A phenylalanine on a helix of the target, a DUF6894 domain-containing protein from Methylobacterium, lay among the side chains of a nanobody modelled against it. Glutamates and histidines followed along the same helix, and a loop ran beside it.

Target sequence: MTVPRDSRSRYRFHCTDGHVAIIDPKGLALADPTQVRFHAVEVALHAMERVGAGLDWSDWIVDVHDAQGRRVLLLAFREIMPLARAA

Starting nanobody sequence: EVQLVESGGGLVQPGGSLRLSCAASGFTISSHSMAWYRQAPGKGRELVAGITRNGITIYADSVKGRFTISRDNAKNTLYLQMNSLRPEDTAVYYCAAFVLLPRSLFELTNYWGQGTLVTVSS

Computed backbone of the complex, before any changes:
Amino acid sequence: MTVPRDSRSRYRFHCTDGHVAIIDPKGLALADPTQVRFHAVEVALHAMERVGAGLDWSDWIVDVHDAQGRRVLLLAFREIMPLARAA
Amino acid sequence: EVQLVESGGGLVQPGGSLRLSCAASGFTISSHSMAWYRQAPGKGRELVAGITRNGITIYADSVKGRFTISRDNAKNTLYLQMNSLRPEDTAVYYCAAFVLLPRSLFELTNYWGQGTLVTVSS
């Protein structure tokens, strides 16, 4: 019998534009994909606020990896940016 | 001091509706991401619905189209409107707030209410 996939795992929420990266050094343990996406949105918002609201974030993503280093979600900053903050 | 107090739970028949409320104090809900979680007996706590600081809403697949998260910033209160309730929605529902640490991009602290019981049964 196949054991159901463990839905609680540690995820890393790195941010990048393909040239520069902001690395999530610890990650966060989450139980389901809805939580993963919710946290990715929070990371993107926080990065724009703390790193620089005046920077052009248009090409940035949150690149979410599981504990095995596999990519499980890409969230484009464009998806959550107000039109007034887009470059 | 951060406090979250849930209310509005109760017994309802399948197909019925309930509105949960979460009164927040010690912070302004419009500046934080907030969520409703639930925990059925013998199961882990799962995210039901979330609303980000900028108003993006996120729902678990099992509740999409039936539940609506919203907030009233003037009352500092988070809501969960639950329609078309099913027996599998029976759980303790928890309000949560996420506070990002000022000196970290990734670290956060969760605050939880005490929960309100929703029972969906004939």
């Amino acid at each position: 019998m196949t054991v159901p996939r463990d839905s609680r795992s540690r995820y890393r929420f790195h941010c990048t534009d393909g040239h520069v990266a902001i690395i999530d050094p610890k990650g966060l343990a989450l139980a389901d994909p809805t939580q993963v996406r919710f946290h990715a949105v929070e990371v993107a918002l926080h990065a724009m606020e703390r790193v620089g609201a005046g920077l052009d974030w248009s090409d940035w993503i949150v690149d979410v990896h599981d504990a095995q280093g596999r990519r499980v979600l890409l969230l484009a900053f464009r998806e959550i940016m107000p039109l007034a903050r887009a470059a | 001091e951060v406090q979250l107090v849930e209310s509005g739970g109760g017994l309802v028949q399948p197909g019925g509706s309930l509105r949960l409320s979460c009164a927040a104090s010690g912070f302004t809900i419009s500046s934080h991401s907030m969520a409703w979680y639930r925990q059925a007996p013998g199961k882990g706590r799962e995210l039901v619905a979330g609303i980000t600081r900028n108003g993006i809403t996120i729902y678990a697949d099992s509740v999409k189209g039936r539940f609506t998260i919203s907030r009233d910033n003037a009352k500092n209160t988070l809501y969960l409107q639950m329609n078309s309730l099913r027996p599998e929605d029976t759980a303790v529902y928890y309000c949560a707030a996420f506070v990002l640490l000022p000196r970290s991009l990734f670290e956060l602290t969760n605050y939880w209410g005490q929960g309100t019981l929703v029972t969906v049964s004939s």

That residue was target Phe38, with each chain numbered sequentially and not by an antibody scheme. Binder Ser33 in CDR1, Thr52 and Ile58 in CDR2, and Phe98 in CDR3 all rested against it, while CDR3 also reached target His46 and the loop from Ile22 to Lys26. All structures and effects described here were computed, and none was measured in an experiment. Each variant was made from the best design so far, called the parent sequence, and compared with it.

Phenylalanine in place of binder Asn54 was predicted to be harmful. This CDR2 asparagine had lain against target Leu45 and hydrogen-bonded to the backbone of target Ile80. The variant could not be placed reliably on the target, but a phenyl ring cannot form that bond, which may explain the loss.

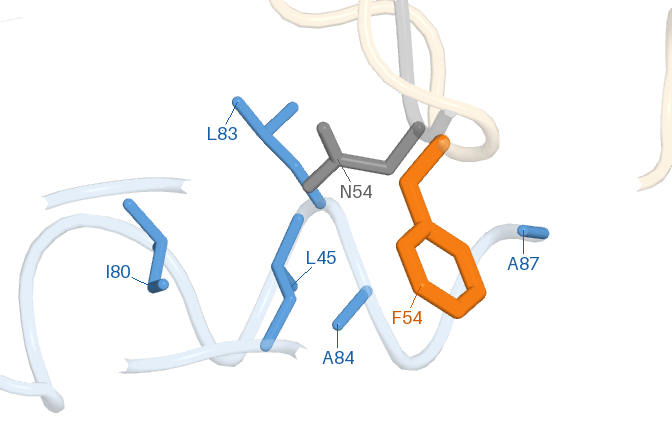
Phenylalanine (orange) in place of binder Asn54 (gray), with target residues including Leu45 and Ile80 in blue. Each close-up shows one of several predicted models, with close polar atoms joined by dashes; some don't hold up in repeat predictions, and the text doesn't count them.

Threonine in place of binder Ile58 was predicted to do harm. Isoleucine had packed against target Arg37 and Phe38, whereas the position of threonine was uncertain. Threonine keeps the branched shape but is smaller and more polar, so it probably covered the target's ring less well.

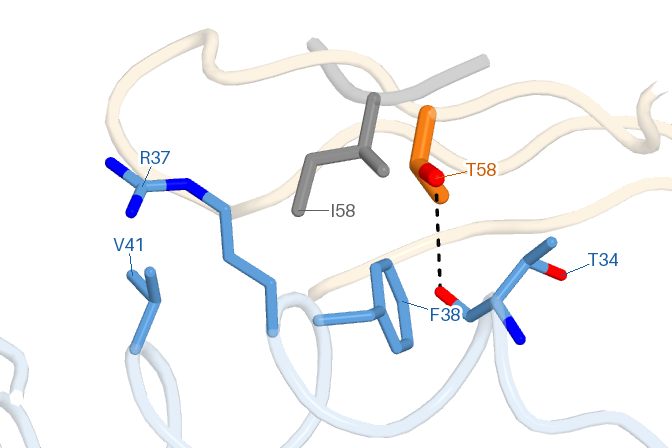
Threonine in place of binder Ile58, with target Thr34, Arg37, Phe38 and Val41.

Isoleucine in place of binder Leu101, together with lysine in place of Glu107, was predicted to be harmful. In CDR3, Leu101 had only grazed target His46, while Glu107 had formed a salt bridge with target Lys26. Repulsion between the lysines is a plausible cause, although the edits were not separated and no dependable structure emerged.

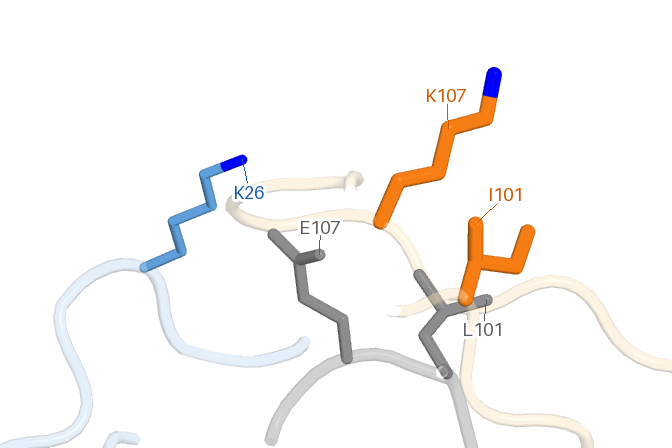
Isoleucine and lysine in place of binder Leu101 and Glu107, laid onto the parent's pose, with target Lys26.

Phenylalanine in place of binder Thr52 was predicted to be helpful. Threonine had contacted target Phe38 and Val41; the ring kept both and extended to Glu42 and Leu45, apparently covering more of the helix face. Elsewhere, backbone hydrogen bonds appeared between binder Arg45 and target Gln35 and between binder Phe106 and target His39. This variant became the parent sequence.

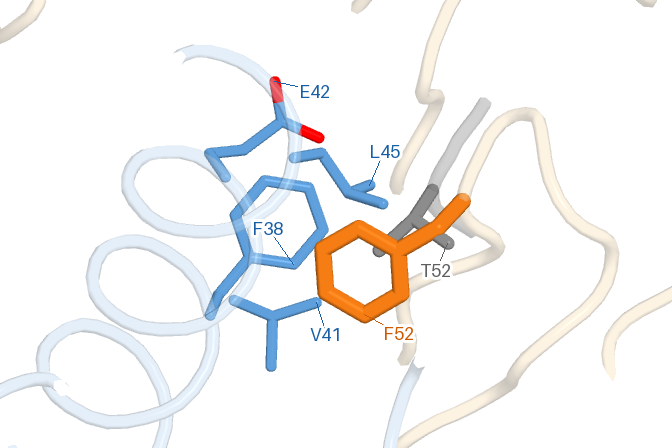
Phenylalanine in place of binder Thr52, with target Phe38, Val41, Glu42 and Leu45.

With tryptophan in place of binder Leu100, the predicted effect was harmful. The CDR3 leucine had leaned on target His46. The much larger indole may have been hard to accommodate there, although its own contacts could not be established.

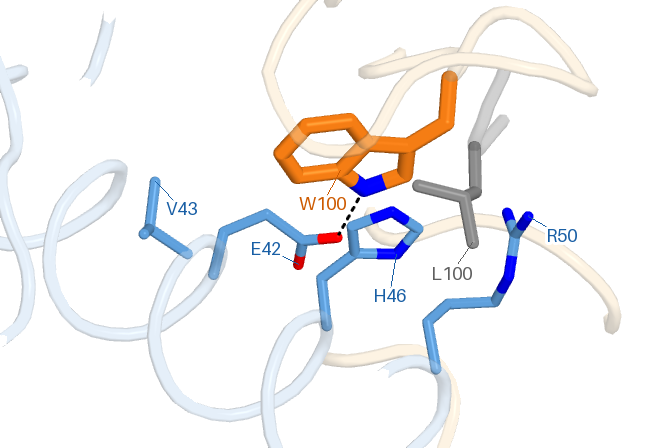
Tryptophan in place of binder Leu100, with target Glu42, Val43, His46 and Arg50.

Glutamine in place of both Ser104 and Glu107 in the binder's CDR3 was predicted to be very harmful. Ser104 had no consistent target contact in the parent sequence, but Glu107 still paired with target Lys26. A neutral amide would give up that charge attraction, yet with no reliable model of the variant, either edit could have been responsible.

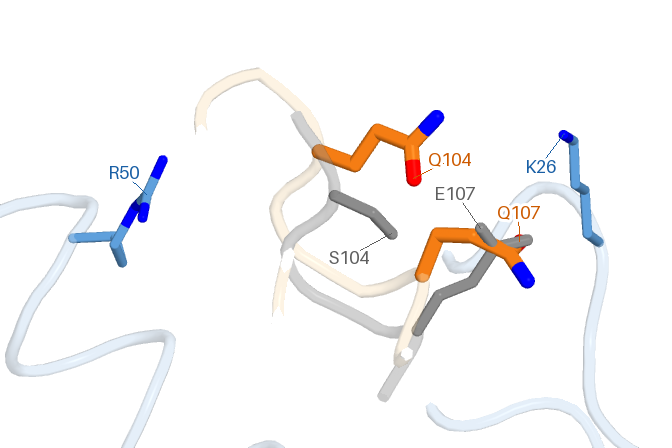
Glutamines in place of binder Ser104 and Glu107, with target Lys26 and Arg50.

Leucine in place of binder Ile58, combined with glutamine in place of Leu105, was predicted to be strongly harmful. Ile58 had covered target Arg37 and Phe38, and Leu105 in CDR3 had nestled against target Ile22, His46 and Ala47. The new arrangement was unresolved. Altered branching at the first site and a polar amide at the largely nonpolar second could both have contributed.

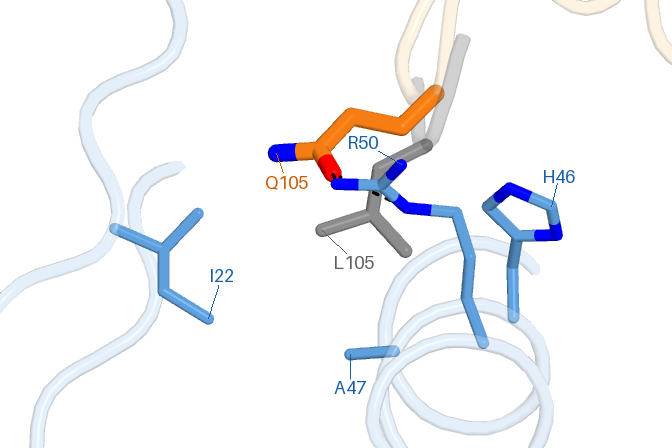
Glutamine in place of binder Leu105, with target Ile22, His46, Ala47 and Arg50.

Phenylalanine in place of binder Gly50, with glycine in place of Leu101, was predicted to be harmful. The original residues had only brushed target Phe38 and Arg50, respectively, and the variant had no trustworthy placement, so contacts explained little. A ring might have crowded the base of CDR2, or glycine might have loosened CDR3.

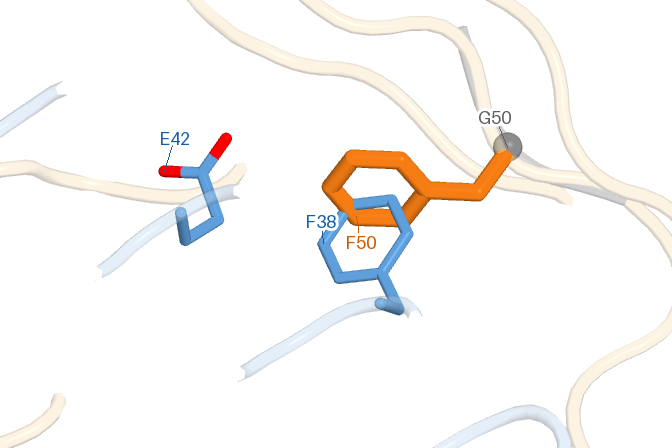
Phenylalanine in place of binder Gly50, laid onto the parent's pose, with target Phe38 and Glu42.

For phenylalanine in place of binder Ile58, the prediction was a very harmful effect. Nothing well defined replaced the packing on target Arg37 and Phe38. Taken with the threonine variant, this suggested that the position needed a nonpolar side chain of a particular size and shape.

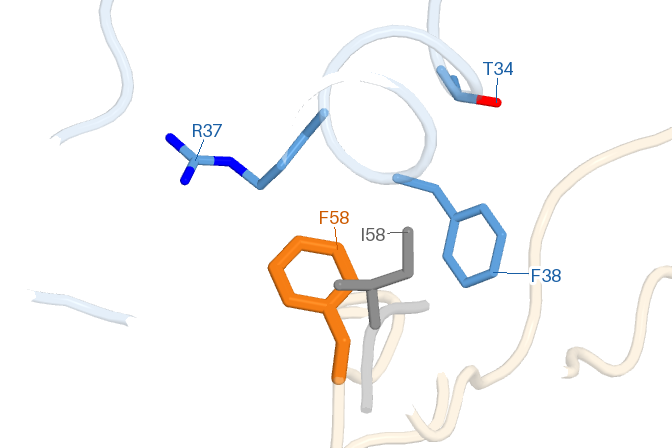
Phenylalanine in place of binder Ile58, with target Thr34, Arg37 and Phe38.

Alanine in place of binder Ser33 was predicted to be severely harmful. The serine had hydrogen-bonded to target Glu42, and without it the modelled complex became uncertain. Because alanine lacks only the hydroxyl, that small polar group probably mattered greatly as a partner for the carboxylate.

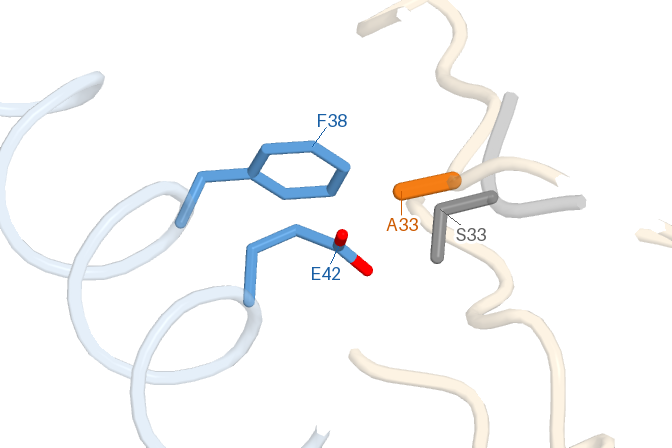
Alanine in place of binder Ser33, with target Phe38 and Glu42.

Tyrosine in place of binder Arg53 and histidine in place of Tyr59, both in CDR2, were together predicted to be very harmful. Arg53 had formed salt bridges with target Glu42 and Glu49 and lain along Leu45, whereas Tyr59 had scarcely reached target Thr34 and Arg37. Losing the positive charge seemed the likelier cause, but neither edit was tested alone and the new contacts were unclear.

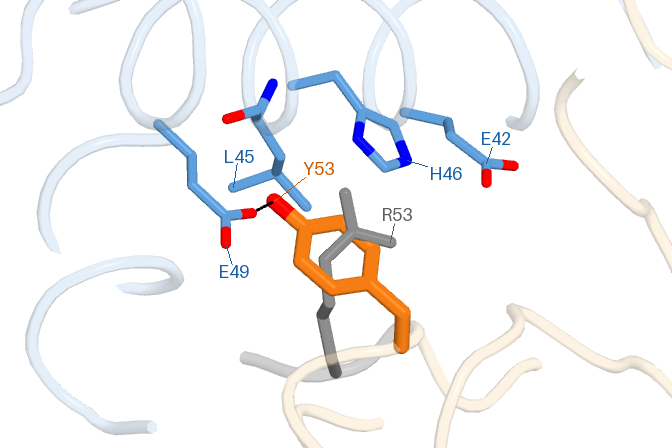
Tyrosine in place of binder Arg53, with target Glu42, Leu45, His46 and Glu49.

Phenylalanine in place of binder Leu100 was predicted to be harmful. Leucine's contact with target His46 gave way to an uncertain arrangement. As with tryptophan, a rigid aromatic ring appeared to suit this spot less well than a smaller aliphatic group.

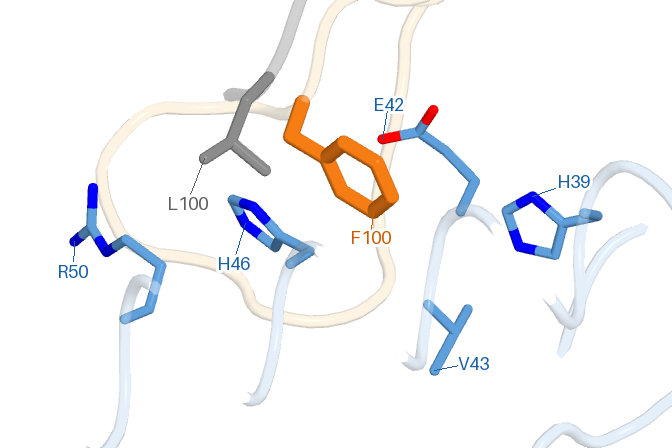
Phenylalanine in place of binder Leu100, with target His39, Glu42, Val43, His46 and Arg50.

Leucine in place of binder Tyr59, paired with aspartate in place of Leu100, was predicted to do great harm. Tyr59 had been marginal to the interface, while Leu100 had met target His46. Aspartate would remove nonpolar surface and bring negative charge toward a helix bearing glutamates, although the poorly defined complex left each edit's share unknown.

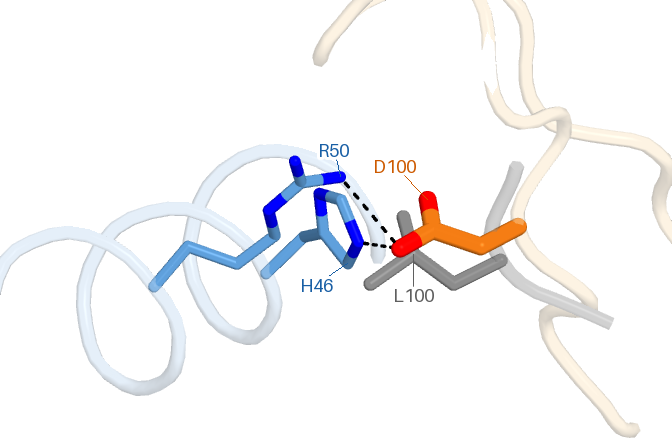
Aspartate in place of binder Leu100, with target His46 and Arg50.

A variant with threonine in place of binder Met34 and lysine in place of Phe106 was predicted to be very harmful. Met34 in CDR1 had hardly contacted target Phe38, but Phe106 in CDR3 had sat among target Phe13, Ile22, Ile23, Asp24, Pro25 and Val43. No clear binding mode remained. A charged lysine probably suited this mostly nonpolar pocket poorly, though the methionine may also have supported the nanobody's fold.

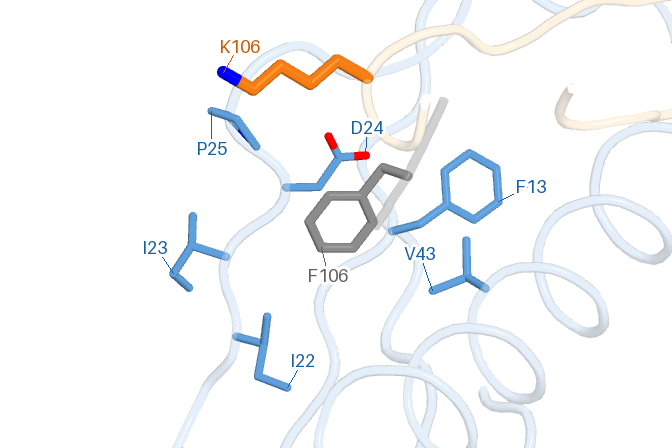
Lysine in place of binder Phe106, laid onto the parent's pose, with target Phe13, Ile22 to Pro25 and Val43.

Leucine in place of binder Phe52 was predicted to be strongly harmful. The ring had spanned target Phe38, Val41, Glu42 and Leu45, while leucine could not be positioned with confidence. Since threonine had also ranked below phenylalanine, a broad, flat surface seemed to matter beyond hydrophobicity alone.

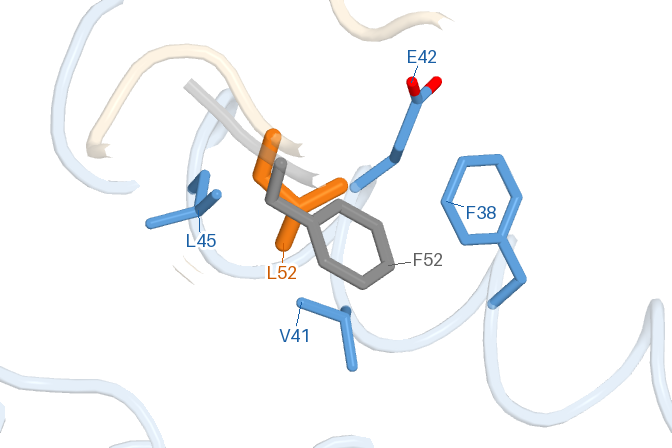
Leucine in place of binder Phe52, with target Phe38, Val41, Glu42 and Leu45.

Valine in place of both binder Ile58 and Tyr59 was predicted to be very harmful. Valine is one carbon shorter than isoleucine and may have fallen short of target Arg37 and Phe38, though the model was too uncertain to show this. Loss of the neighbouring tyrosine could also have counted, despite its faint target contacts.

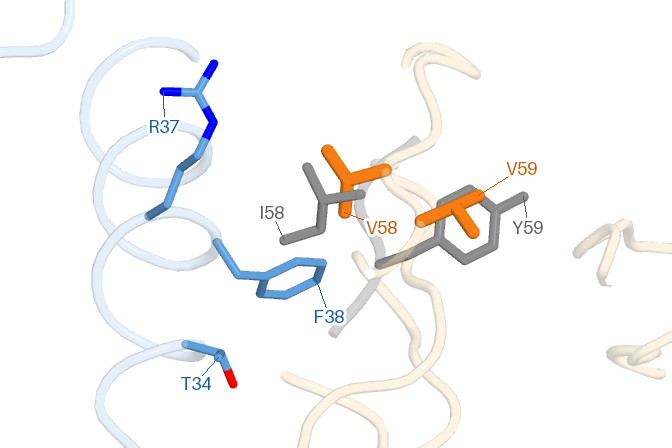
Valines in place of binder Ile58 and Tyr59, with target Thr34, Arg37 and Phe38.

With serine in place of binder Tyr59 and methionine in place of Phe106, the predicted effect was severely harmful. Tyr59 had lain at the fringe, whereas Phe106 had filled its pocket and made a backbone hydrogen bond with target His39. Flexible methionine may have been a poor substitute for the ring, but the variant's geometry was unsettled and the serine edit could not be discounted.

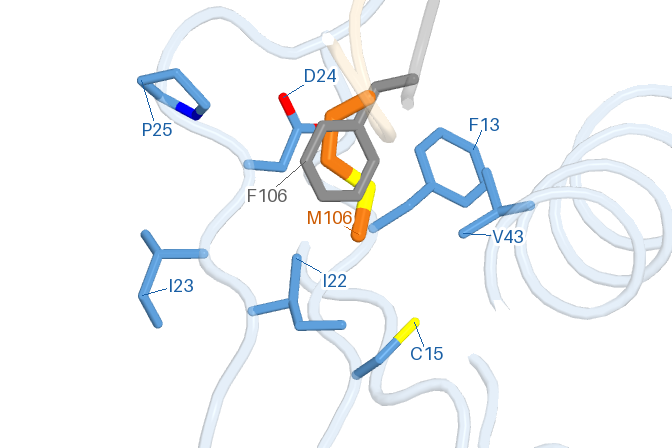
Methionine in place of binder Phe106, with target Phe13, Cys15, Ile22 to Pro25 and Val43.

Arginine in place of binder Asn110 was predicted to be very helpful. The asparagine, late in CDR3, had made no lasting contact with the target, and arginine only skimmed target Gln35. So light a contact did not explain the size of the gain. The edit joined Phe52 in the parent sequence.

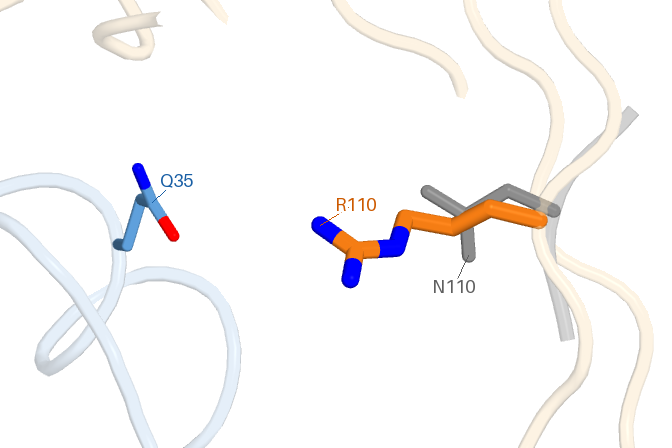
Arginine in place of binder Asn110, with target Gln35.

Serine in place of binder Phe98, together with proline in place of Leu101, was predicted to be helpful. Position 98 exchanged packing on target Phe38 for a hydrogen bond to target Glu42, and position 101 lost its faint contact with target Arg50. Binder Pro102 now packed against target His46 and Arg50, and binder Leu108 against target Leu28, while binder Leu100 no longer rested on His46. The new bond, a loop stiffened by proline, or both may have been responsible, and both edits were kept.

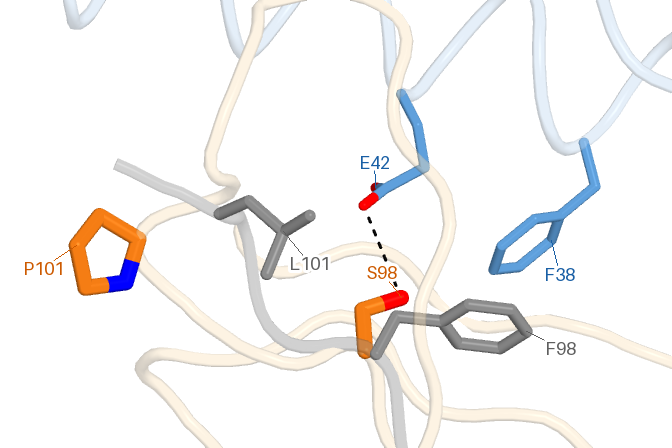
Serine and proline in place of binder Phe98 and Leu101, with target Phe38 and Glu42.

The best design overall thus carried Phe52, Ser98, Pro101 and Arg110. It ranked far above the starting nanobody, and its interface was predicted with confidence.

Final nanobody sequence: EVQLVESGGGLVQPGGSLRLSCAASGFTISSHSMAWYRQAPGKGRELVAGIFRNGITIYADSVKGRFTISRDNAKNTLYLQMNSLRPEDTAVYYCAASVLPPRSLFELTRYWGQGTLVTVSS

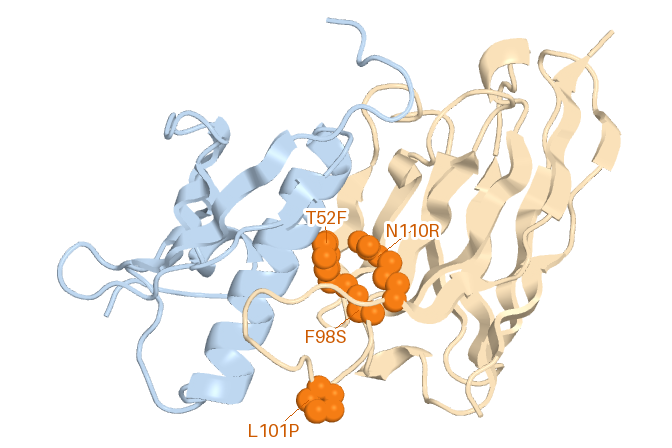
The final complex, with the target in pale blue, the binder in pale orange and the side chains that differ from the start as orange spheres.

Against this target, the predictions favored closely fitted nonpolar cover around target Phe38, with phenylalanine at binder position 52 and isoleucine at 58. They also favored polar partners: binder Ser33 for target Glu42, binder Asn54 for the backbone of target Ile80 and, judging from a paired edit, binder Arg53 for target Glu42 and Glu49. In CDR3, again on the evidence of paired edits, they favored keeping Leu105 and Phe106 between the target's helix and loop, keeping Glu107 opposite target Lys26, and combining Ser98 with Pro101. Arginine was preferred at binder position 110, where it rested on target Phe38 in the final model. The changes to avoid, as computed, were aromatic rings at binder positions 54, 58 and 100, a smaller side chain at 52, loss of the hydroxyl at 33 and, less certainly, polar replacements at 105 and 106 or loss of the original charges at 53 and 107.